The starting design was a 67-residue minibinder that laid its beta strands against a transglutaminase-like domain-containing protein from the Streptomycetaceae, or possibly just one domain of that protein.

Target sequence: MSELRTLALGFRQAIVDCPDPGLVSLERFPYGSCGDASILLGQYLYENGQGVWTYVSAWENRASHAWIEKNGLRVDITADQFDGVDAPVIIASGGGWHDRFTVDPTASHGALIDVREDFARHEMREAYRRLTGIIRRHRPSGSGTVSAHGGRVHGSEGGRHGPG

Starting binder: MRKLRIRAYVETPKGELYIAVQDYDDGYLEAYVWDEKDNKPIGNGYIVIEAKTLEELIKKIEELINE

Predicted complex (target, then binder):
């Protein structure tokens, strides 16, 4: 499993596990979540050594969708809101499922919270804080029970309750 | 800063809707509207409706429903 796919799956799982990220766009994730989830994912990938990704907004007929791209590689964690898509994470180069959309190049920008030009930055930062907090609690080194004998406890993920 | 999030289940002639409203800084409201039967966003391909007041938001939601 590539590091990129591992990071994207972990971040998506944090959204699924978060009881209240503070954004209504994420309440029925993945439905209606593509824009905000893509920006949050881009921020997470940047902070975890995957570089700066580009937010892509696009249309198929009257349906909108968004994802992130870098060097011709697409990452999408909300495509399973569409009929016929079962994958929770799509990582693909061109010539795939995303070619069905017509990209709006005027809506393109860096997939980072701070480069957004809208009024949602505070709410996005708070959601990001809550989501990354969940990820830290699920990581093996993020708990005091990592290992009873000087190492990590088996099952690096806790069976702990979600964030409070 | 006030953070207001409103949730409502609304019966309409076309069925029950779930509406979730986010109140952002500087007086913008955004509504996400779902058809509760299908658990899918309602509208022409995006689910975000913007307004500066709740009254304006409600009018826009009514217009969307009656398309």

The binder's Ala20, Gln22 and Tyr32 gathered around the target's helical Val24, and Gln22 also made hydrogen bonds to the backbone there. The binder's Arg5, Arg7 and Glu36 formed salt bridges with the target's Asp20, Glu27 and Arg28 respectively, while its Tyr24 and Tyr28 rested on a second patch, from target Phe119 to Glu123.

Every structure and effect described here was computed by a predictive model, and none was measured. Each trial was built on the working design, meaning the best one so far, and compared with it.

In the first trial, with Tyr18Asp and Gly45Arg made, the binder was predicted to grip more loosely. Tyr18 had hydrogen-bonded to target Glu27 and leaned on target Arg28, while Gly45 only grazed target Ala63 and Ser64. The model could not place the variant reliably. An aspartate near Glu27 may have been repelled, or the arginine may have lacked room.

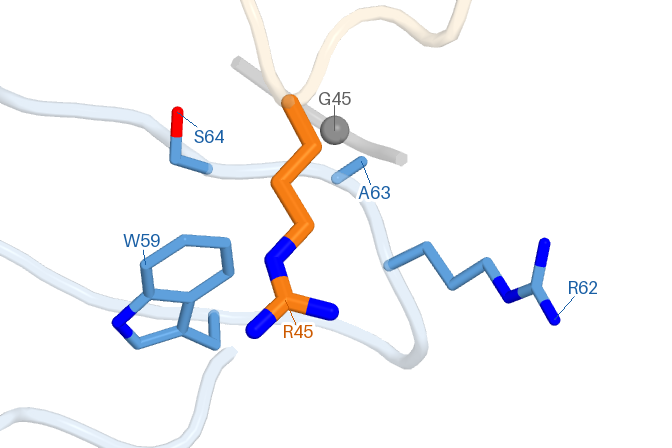
Gly45Arg near target Trp59, Arg62, Ala63 and Ser64, with the old side chain gray, the new one orange and the target's residues blue. Dashes in these pictures mark polar contacts in a single prediction; the text counts only contacts that most of the models share.

Tyr24Phe brought an increase in predicted binding. The tyrosine had touched target Ala120 and Glu123; in a shifted pose, the phenylalanine lay against Leu23, Arg121 and Glu123, and binder Asn44 lost touch with target Arg62. The hydroxyl had formed no hydrogen bond to the target, so removing it plausibly let the ring settle without burying an unpaired polar group. Phe24 was carried forward.

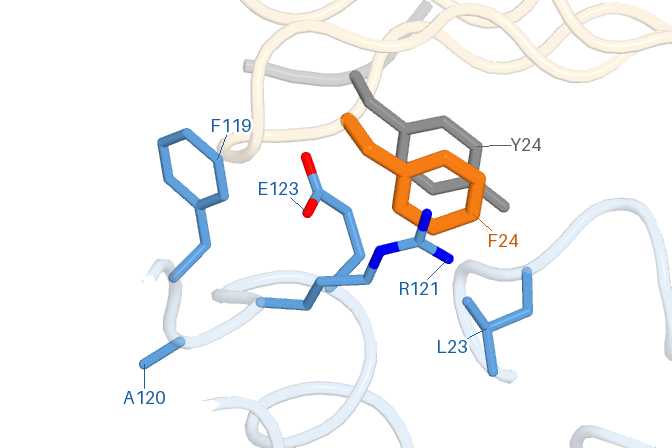
Tyr24Phe among target Leu23, Phe119, Ala120, Arg121 and Glu123.

When it came to Ala20Ile, Asp25Tyr and Tyr46Leu, predicted binding got much worse. Ala20 had sat against target Val24, Asp25 near the like charge of target Glu123, and Tyr46 against target Tyr31 and Gly32. No dependable pose emerged. Isoleucine may have crowded Val24, but the three changes could not be separated.

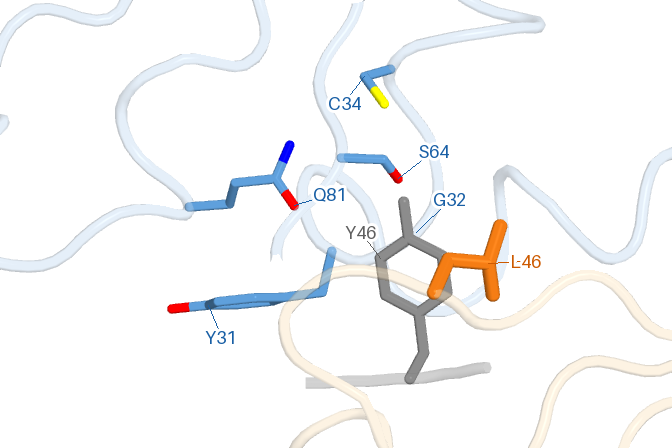
Tyr46Leu, overlaid on the earlier pose, near target Tyr31, Gly32, Cys34, Ser64 and Gln81.

Once Glu36Ala and Asn39Asp were made, the modelled grip loosened. Alanine gave up the salt bridge to target Arg28, and Asp39, at a position previously without steady contact, formed one instead. The pose shifted, gaining some contacts and losing another. Supplying the charge from a different position was apparently not an equal trade.

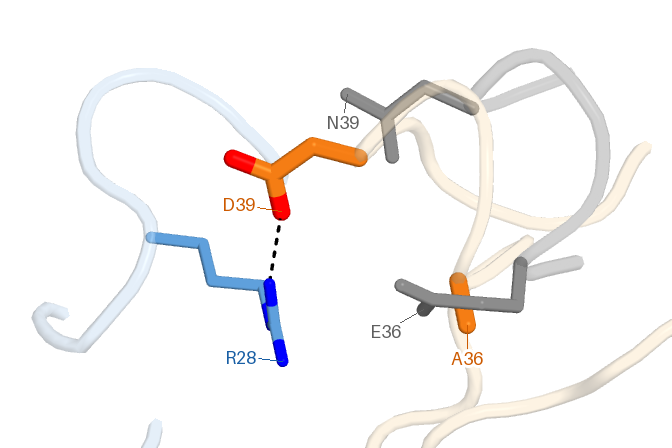
Asn39Asp and Glu36Ala beside target Arg28.

Trp34Arg with Tyr46Lys produced a large decrease in predicted binding and left the pose uncertain. The tryptophan had lain against target Arg28, and the tyrosine against target Tyr31 and Gly32. Aromatic rings pair well with arginine, whereas a second arginine brings a like charge, which may have contributed.

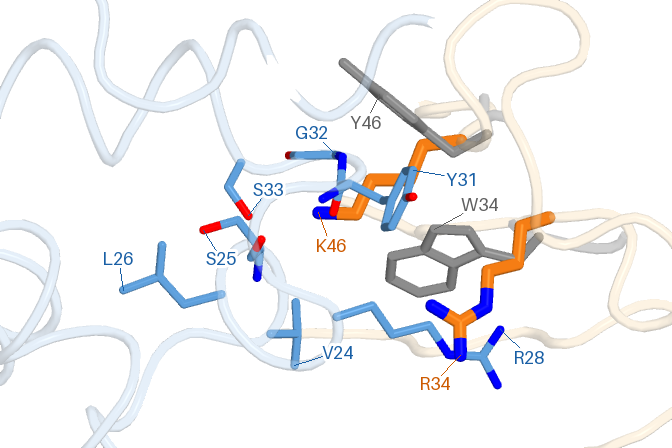
Tyr46Lys and Trp34Arg, overlaid on the earlier pose, near target Val24, Arg28, Tyr31 and Gly32.

As for Arg5Asn and Tyr32Ser, predicted binding fell sharply. Arg5 had paired with target Asp20 and touched Gly22 and Val24, while Tyr32 covered target Val24 and Ser25. The variant found no convincing placement, perhaps because two shorter polar side chains left the hydrophobic Val24 poorly covered.

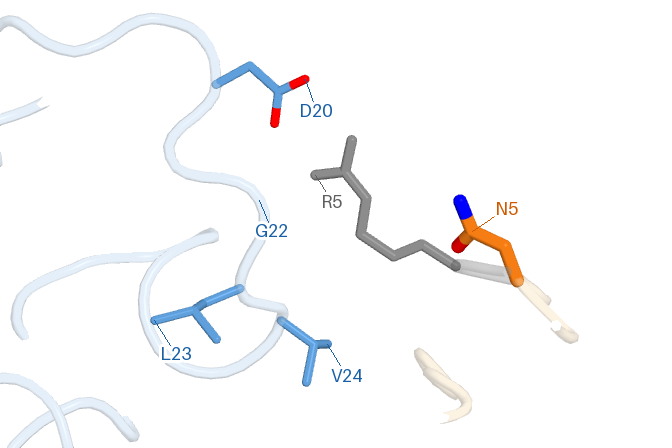
Arg5Asn near target Asp20, Gly22, Leu23 and Val24.

With Phe24Asn alone, the binder was expected to hold far more loosely. The ring that had rested on target Leu23, Arg121 and Glu123 became a small polar amide, and the model could no longer settle on a pose. This suggested that the interface depended heavily on nonpolar surface here.

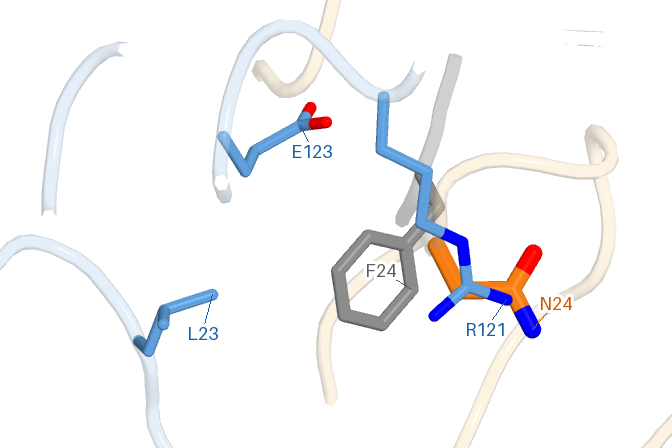
Phe24Asn, overlaid on the earlier pose, beside target Leu23, Arg121 and Glu123.

Asp23Gln and Glu30Arg together raised predicted binding. Position 23 only brushed target Glu123, before and after. Glu30 had formed a salt bridge with target Arg121, whereas Arg30 just skimmed Phe119 and Ala120. As the pose shifted, binder Lys3 paired with target Glu123, Phe24 reached target Phe119, and Asp25 hydrogen-bonded to target His122. Shedding negative charge near an acidic stretch of the target may have helped. Both changes joined the working design.

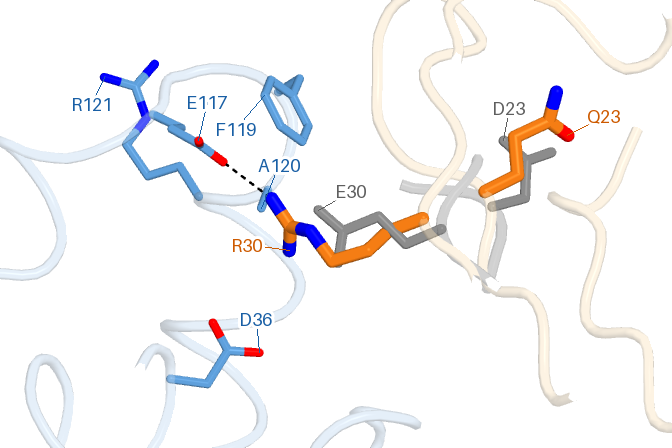
Glu30Arg and Asp23Gln, with target Asp36, Glu117, Phe119, Ala120 and Arg121.

In the case of Phe24Trp, predicted binding got worse. Phenylalanine had by then been nestled against target Phe119, Ala120 and Glu123. Tryptophan kept Glu123 but exchanged the others for Leu23, and binder Arg5 gained a hydrogen bond to the backbone of target Gly22. The larger ring seemed to fit the site less well.

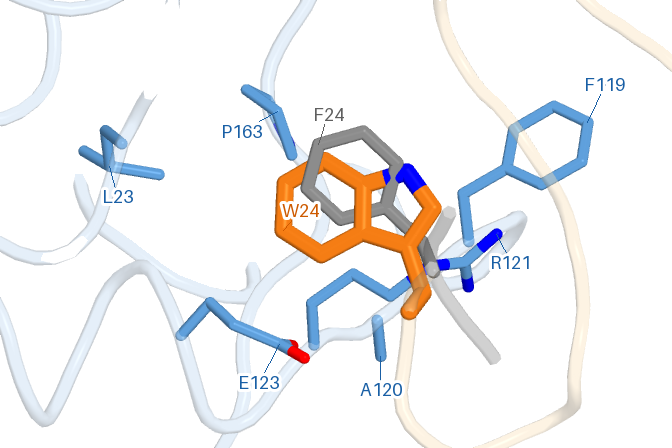
Phe24Trp among target Leu23, Phe119, Ala120, Arg121 and Glu123.

After Gln22Leu, Tyr32His and Glu36His, the predicted grip was far looser, and the binder adopted a different pose. Leu22 still touched target Val24 but could not reproduce glutamine's hydrogen bonds to the backbone of Gly22 and Val24. His32 kept Val24 and lost Ser25, and His36 let go of target Arg28. The lost polar links may have been what held the sheet in register.

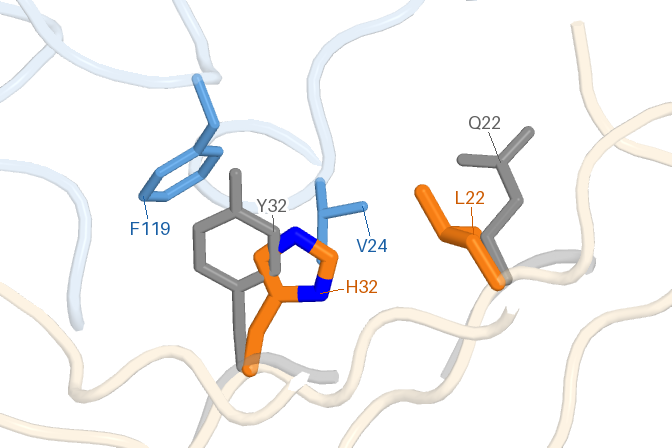
Gln22Leu and Tyr32His near target Val24 and Phe119, with the old binder overlaid on the new pose.

Tyr28Phe made essentially no difference to predicted binding. Either ring rested on target Phe119, suggesting that the hydroxyl added little. The working design kept its tyrosine.

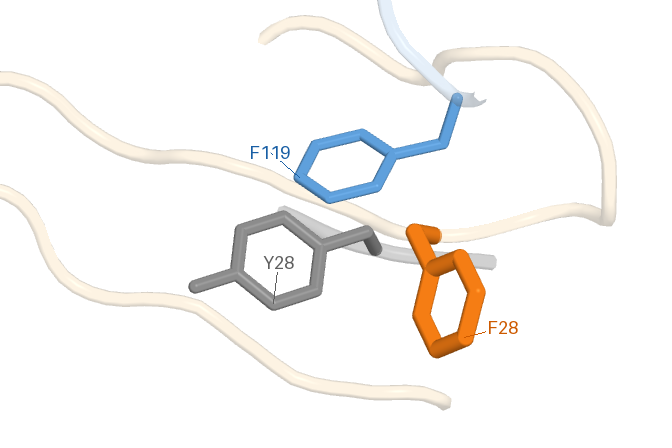
Tyr28Phe beside target Phe119.

When Phe24Ala and Asp25Ile were tried, predicted binding declined. Alanine kept target Phe119 but no longer reached Ala120 or Glu123. Asp25 had hydrogen-bonded to target His122 and, backbone to backbone, to Phe119; isoleucine instead touched His122 and bonded to Glu123 through its backbone. Relieving the like-charge pairing with Glu123 apparently did not repay these losses.

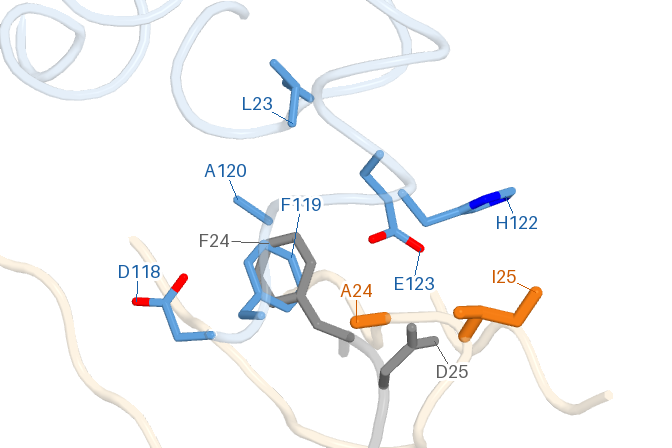
Phe24Ala and Asp25Ile near target Phe119, Ala120, His122 and Glu123.

With Tyr28Pro and Glu36Asp in place, the binder was predicted to grip much more loosely, and its position became unclear. Tyr28 had contacted target Phe119, and Glu36 had paired with target Arg28. Proline lacks a backbone NH and may have disrupted the strand, while the shorter aspartate may have struggled to reach the arginine.

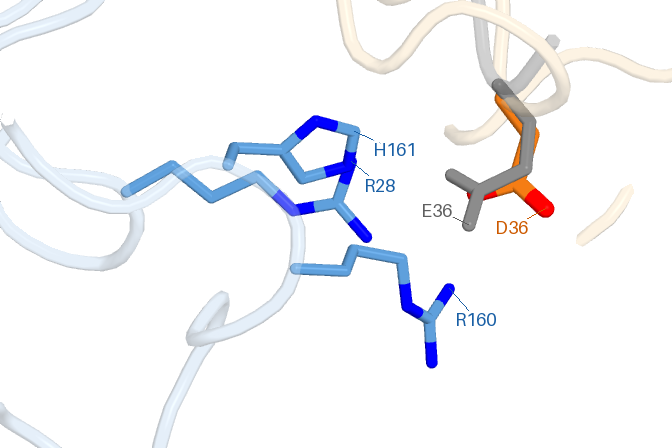
Glu36Asp, overlaid on the earlier pose, near target Arg28, Arg160 and His161.

Gly43Ala with Tyr46Lys gave an increase in predicted binding. Ala43 lightly touched target Arg62, where glycine had made no steady contact. Tyr46 had by then only grazed the target, whereas Lys46 lay against its Ser64. Binder Trp34 also gained a hydrogen bond to the backbone of target Tyr31. Both changes were kept. Lys46 was evidently tolerable, which cast suspicion on Trp34Arg in their earlier pairing, though the surrounding design had since changed.

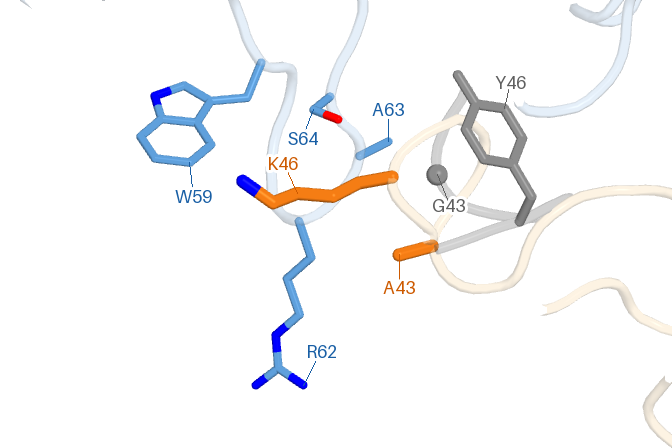
Tyr46Lys and Gly43Ala near target Trp59, Arg62, Ala63 and Ser64, with the old binder overlaid on the new pose.

Turning to Asp25Tyr, Gly45Thr and Lys46Gln, predicted binding got worse. Like isoleucine before it, Tyr25 touched target His122 and bonded to Glu123 through its backbone, losing the backbone link to Phe119. Thr45 dropped glycine's backbone hydrogen bond to target Ser64, and Gln46 moved from Ser64 to Gly32. Binder Trp34 also lost its hold on target Arg28 and Tyr31. New contacts elsewhere seemingly could not make up for this.

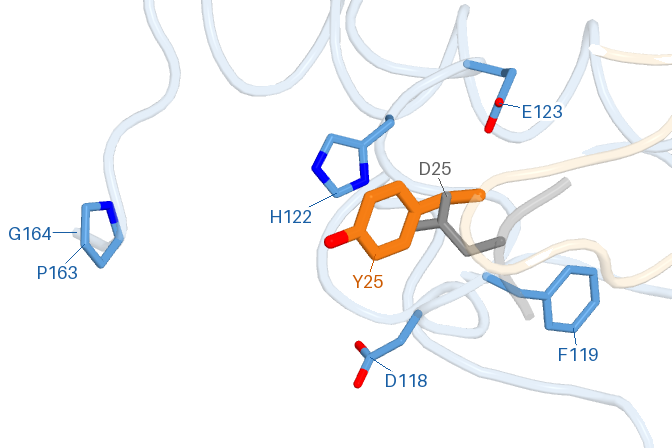
Asp25Tyr near target Asp118, Phe119, His122 and Glu123.

Once Trp34Tyr, Asn44Glu and Lys46Ile were made, the modelled grip tightened. Tyr34 stayed against target Arg28 and Tyr31, though without tryptophan's hydrogen bond. Where Asn44 had scarcely met the target, Glu44 lay against Ala63 and Phe82 and formed a salt bridge with Arg100. Ile46 left target Ser64 for Tyr31 and Gly32. The pose shifted, bringing binder Ala43 onto target Gln81 and Phe82, and Glu50 onto Phe119, while binder Tyr18 and Asn39 lost hydrogen bonds. The new charge pair and broader packing plausibly explained the gain, and all three changes were carried forward.

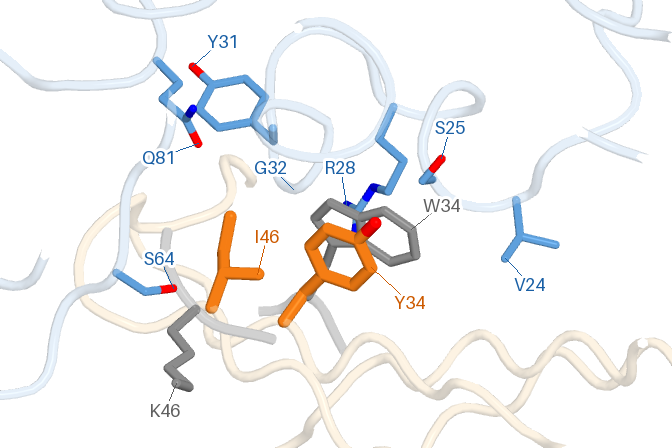
Trp34Tyr and Lys46Ile near target Arg28, Tyr31, Gly32, Ser64 and Gln81.

Gln22Val and Glu36Trp caused a large drop in predicted binding, with no trustworthy pose. Valine could not offer glutamine's hydrogen bonds to the backbone of target Gly22 and Val24, nor could tryptophan form a salt bridge with target Arg28. These two positions had again changed together, so their separate importance remained unknown.

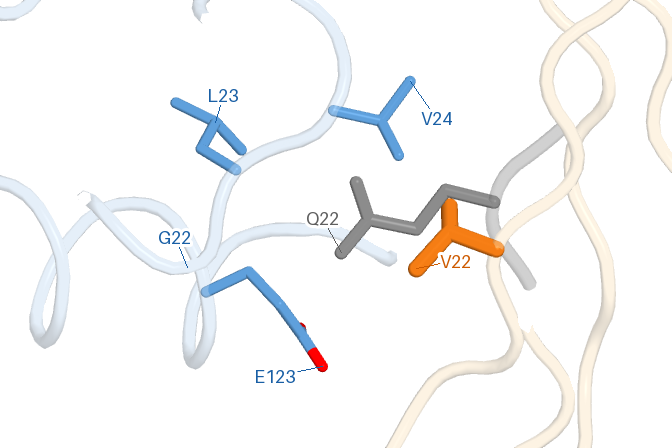
Gln22Val near target Gly22, Leu23, Val24 and Glu123.

For Asn39Gly, predicted binding stayed about where it was. Neither residue made steady contact with the target, so there was probably little to lose. Asn39 remained in the working design.

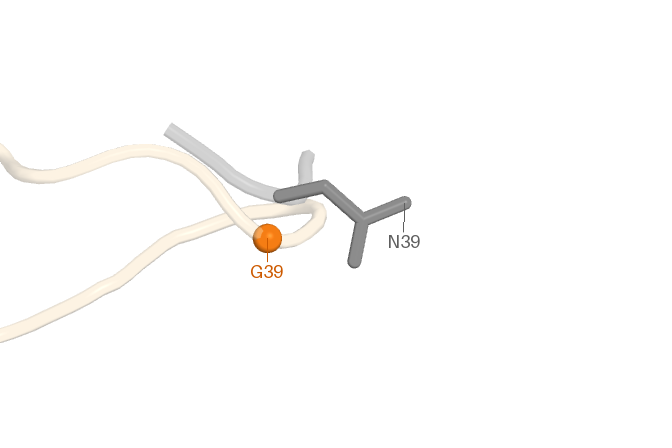
Asn39Gly, with no target residue close enough to be drawn.

With Phe24Arg and Tyr34Phe, the binder was predicted to grip far more loosely. Arg24 abandoned target Phe119, Ala120 and Glu123 to lean on Asp118 and hydrogen-bond to its backbone. Phe34 kept tyrosine's contacts with target Arg28 and Tyr31. In the shifted pose, binder Ala20 came off target Val24, Gln22 lost its bond to target Gly22, and Tyr28 left target Phe119. Given the earlier results at position 24, the arginine was the likelier cause.

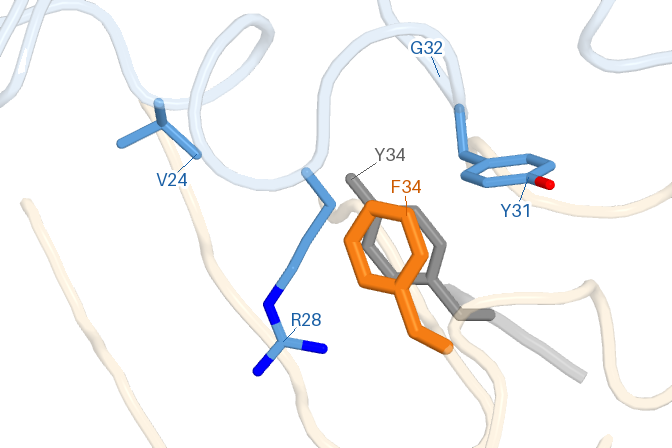
Tyr34Phe near target Val24, Arg28, Tyr31 and Gly32.

The best design overall carried Asp23Gln, Tyr24Phe, Glu30Arg, Trp34Tyr, Gly43Ala, Asn44Glu and Tyr46Ile. It was predicted to bind far better than the starting design, and the model was confident of its interface.

Final binder: MRKLRIRAYVETPKGELYIAVQQFDDGYLRAYVYDEKDNKPIAEGIIVIEAKTLEELIKKIEELINE

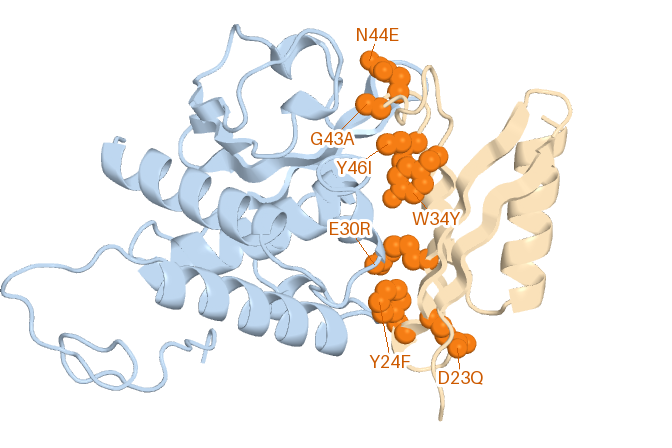
The whole final complex, with the target pale blue, the binder pale orange and the side chains that differ from the start as orange spheres.

For this target, the predictions favored a sheet that covered both the Val24 helix and the Phe119 patch. The clearest preference was for phenylalanine at binder position 24, against target Phe119, Ala120 and Glu123: tyrosine, tryptophan and asparagine each did worse as a single change. Position 28 accepted either tyrosine or phenylalanine against Phe119. Nearby, the best design used Asp25 for a backbone link to Phe119, and Arg30 for a salt bridge with target Asp118.

The remaining preferences were less certain, because they came from combined changes. Around target Val24, the predictions favored a small Ala20, a hydrogen-bonding Gln22 and an aromatic Tyr32, with Arg5 alongside. Target Arg28 was best met by aromatic rings at binder positions 18 and 34 and a glutamate at 36. At the edge, the favored set was a small Ala43 against target Gln81 and Phe82, an acidic Glu44 facing target Arg100, and a hydrophobic Ile46 on target Tyr31 and Gly32.

The predictions argued against a polar, charged or oversized side chain at binder position 24, and more tentatively against a positive charge at 34, proline at 28, or replacing Gln22, Asp25, Glu36 or Gly45.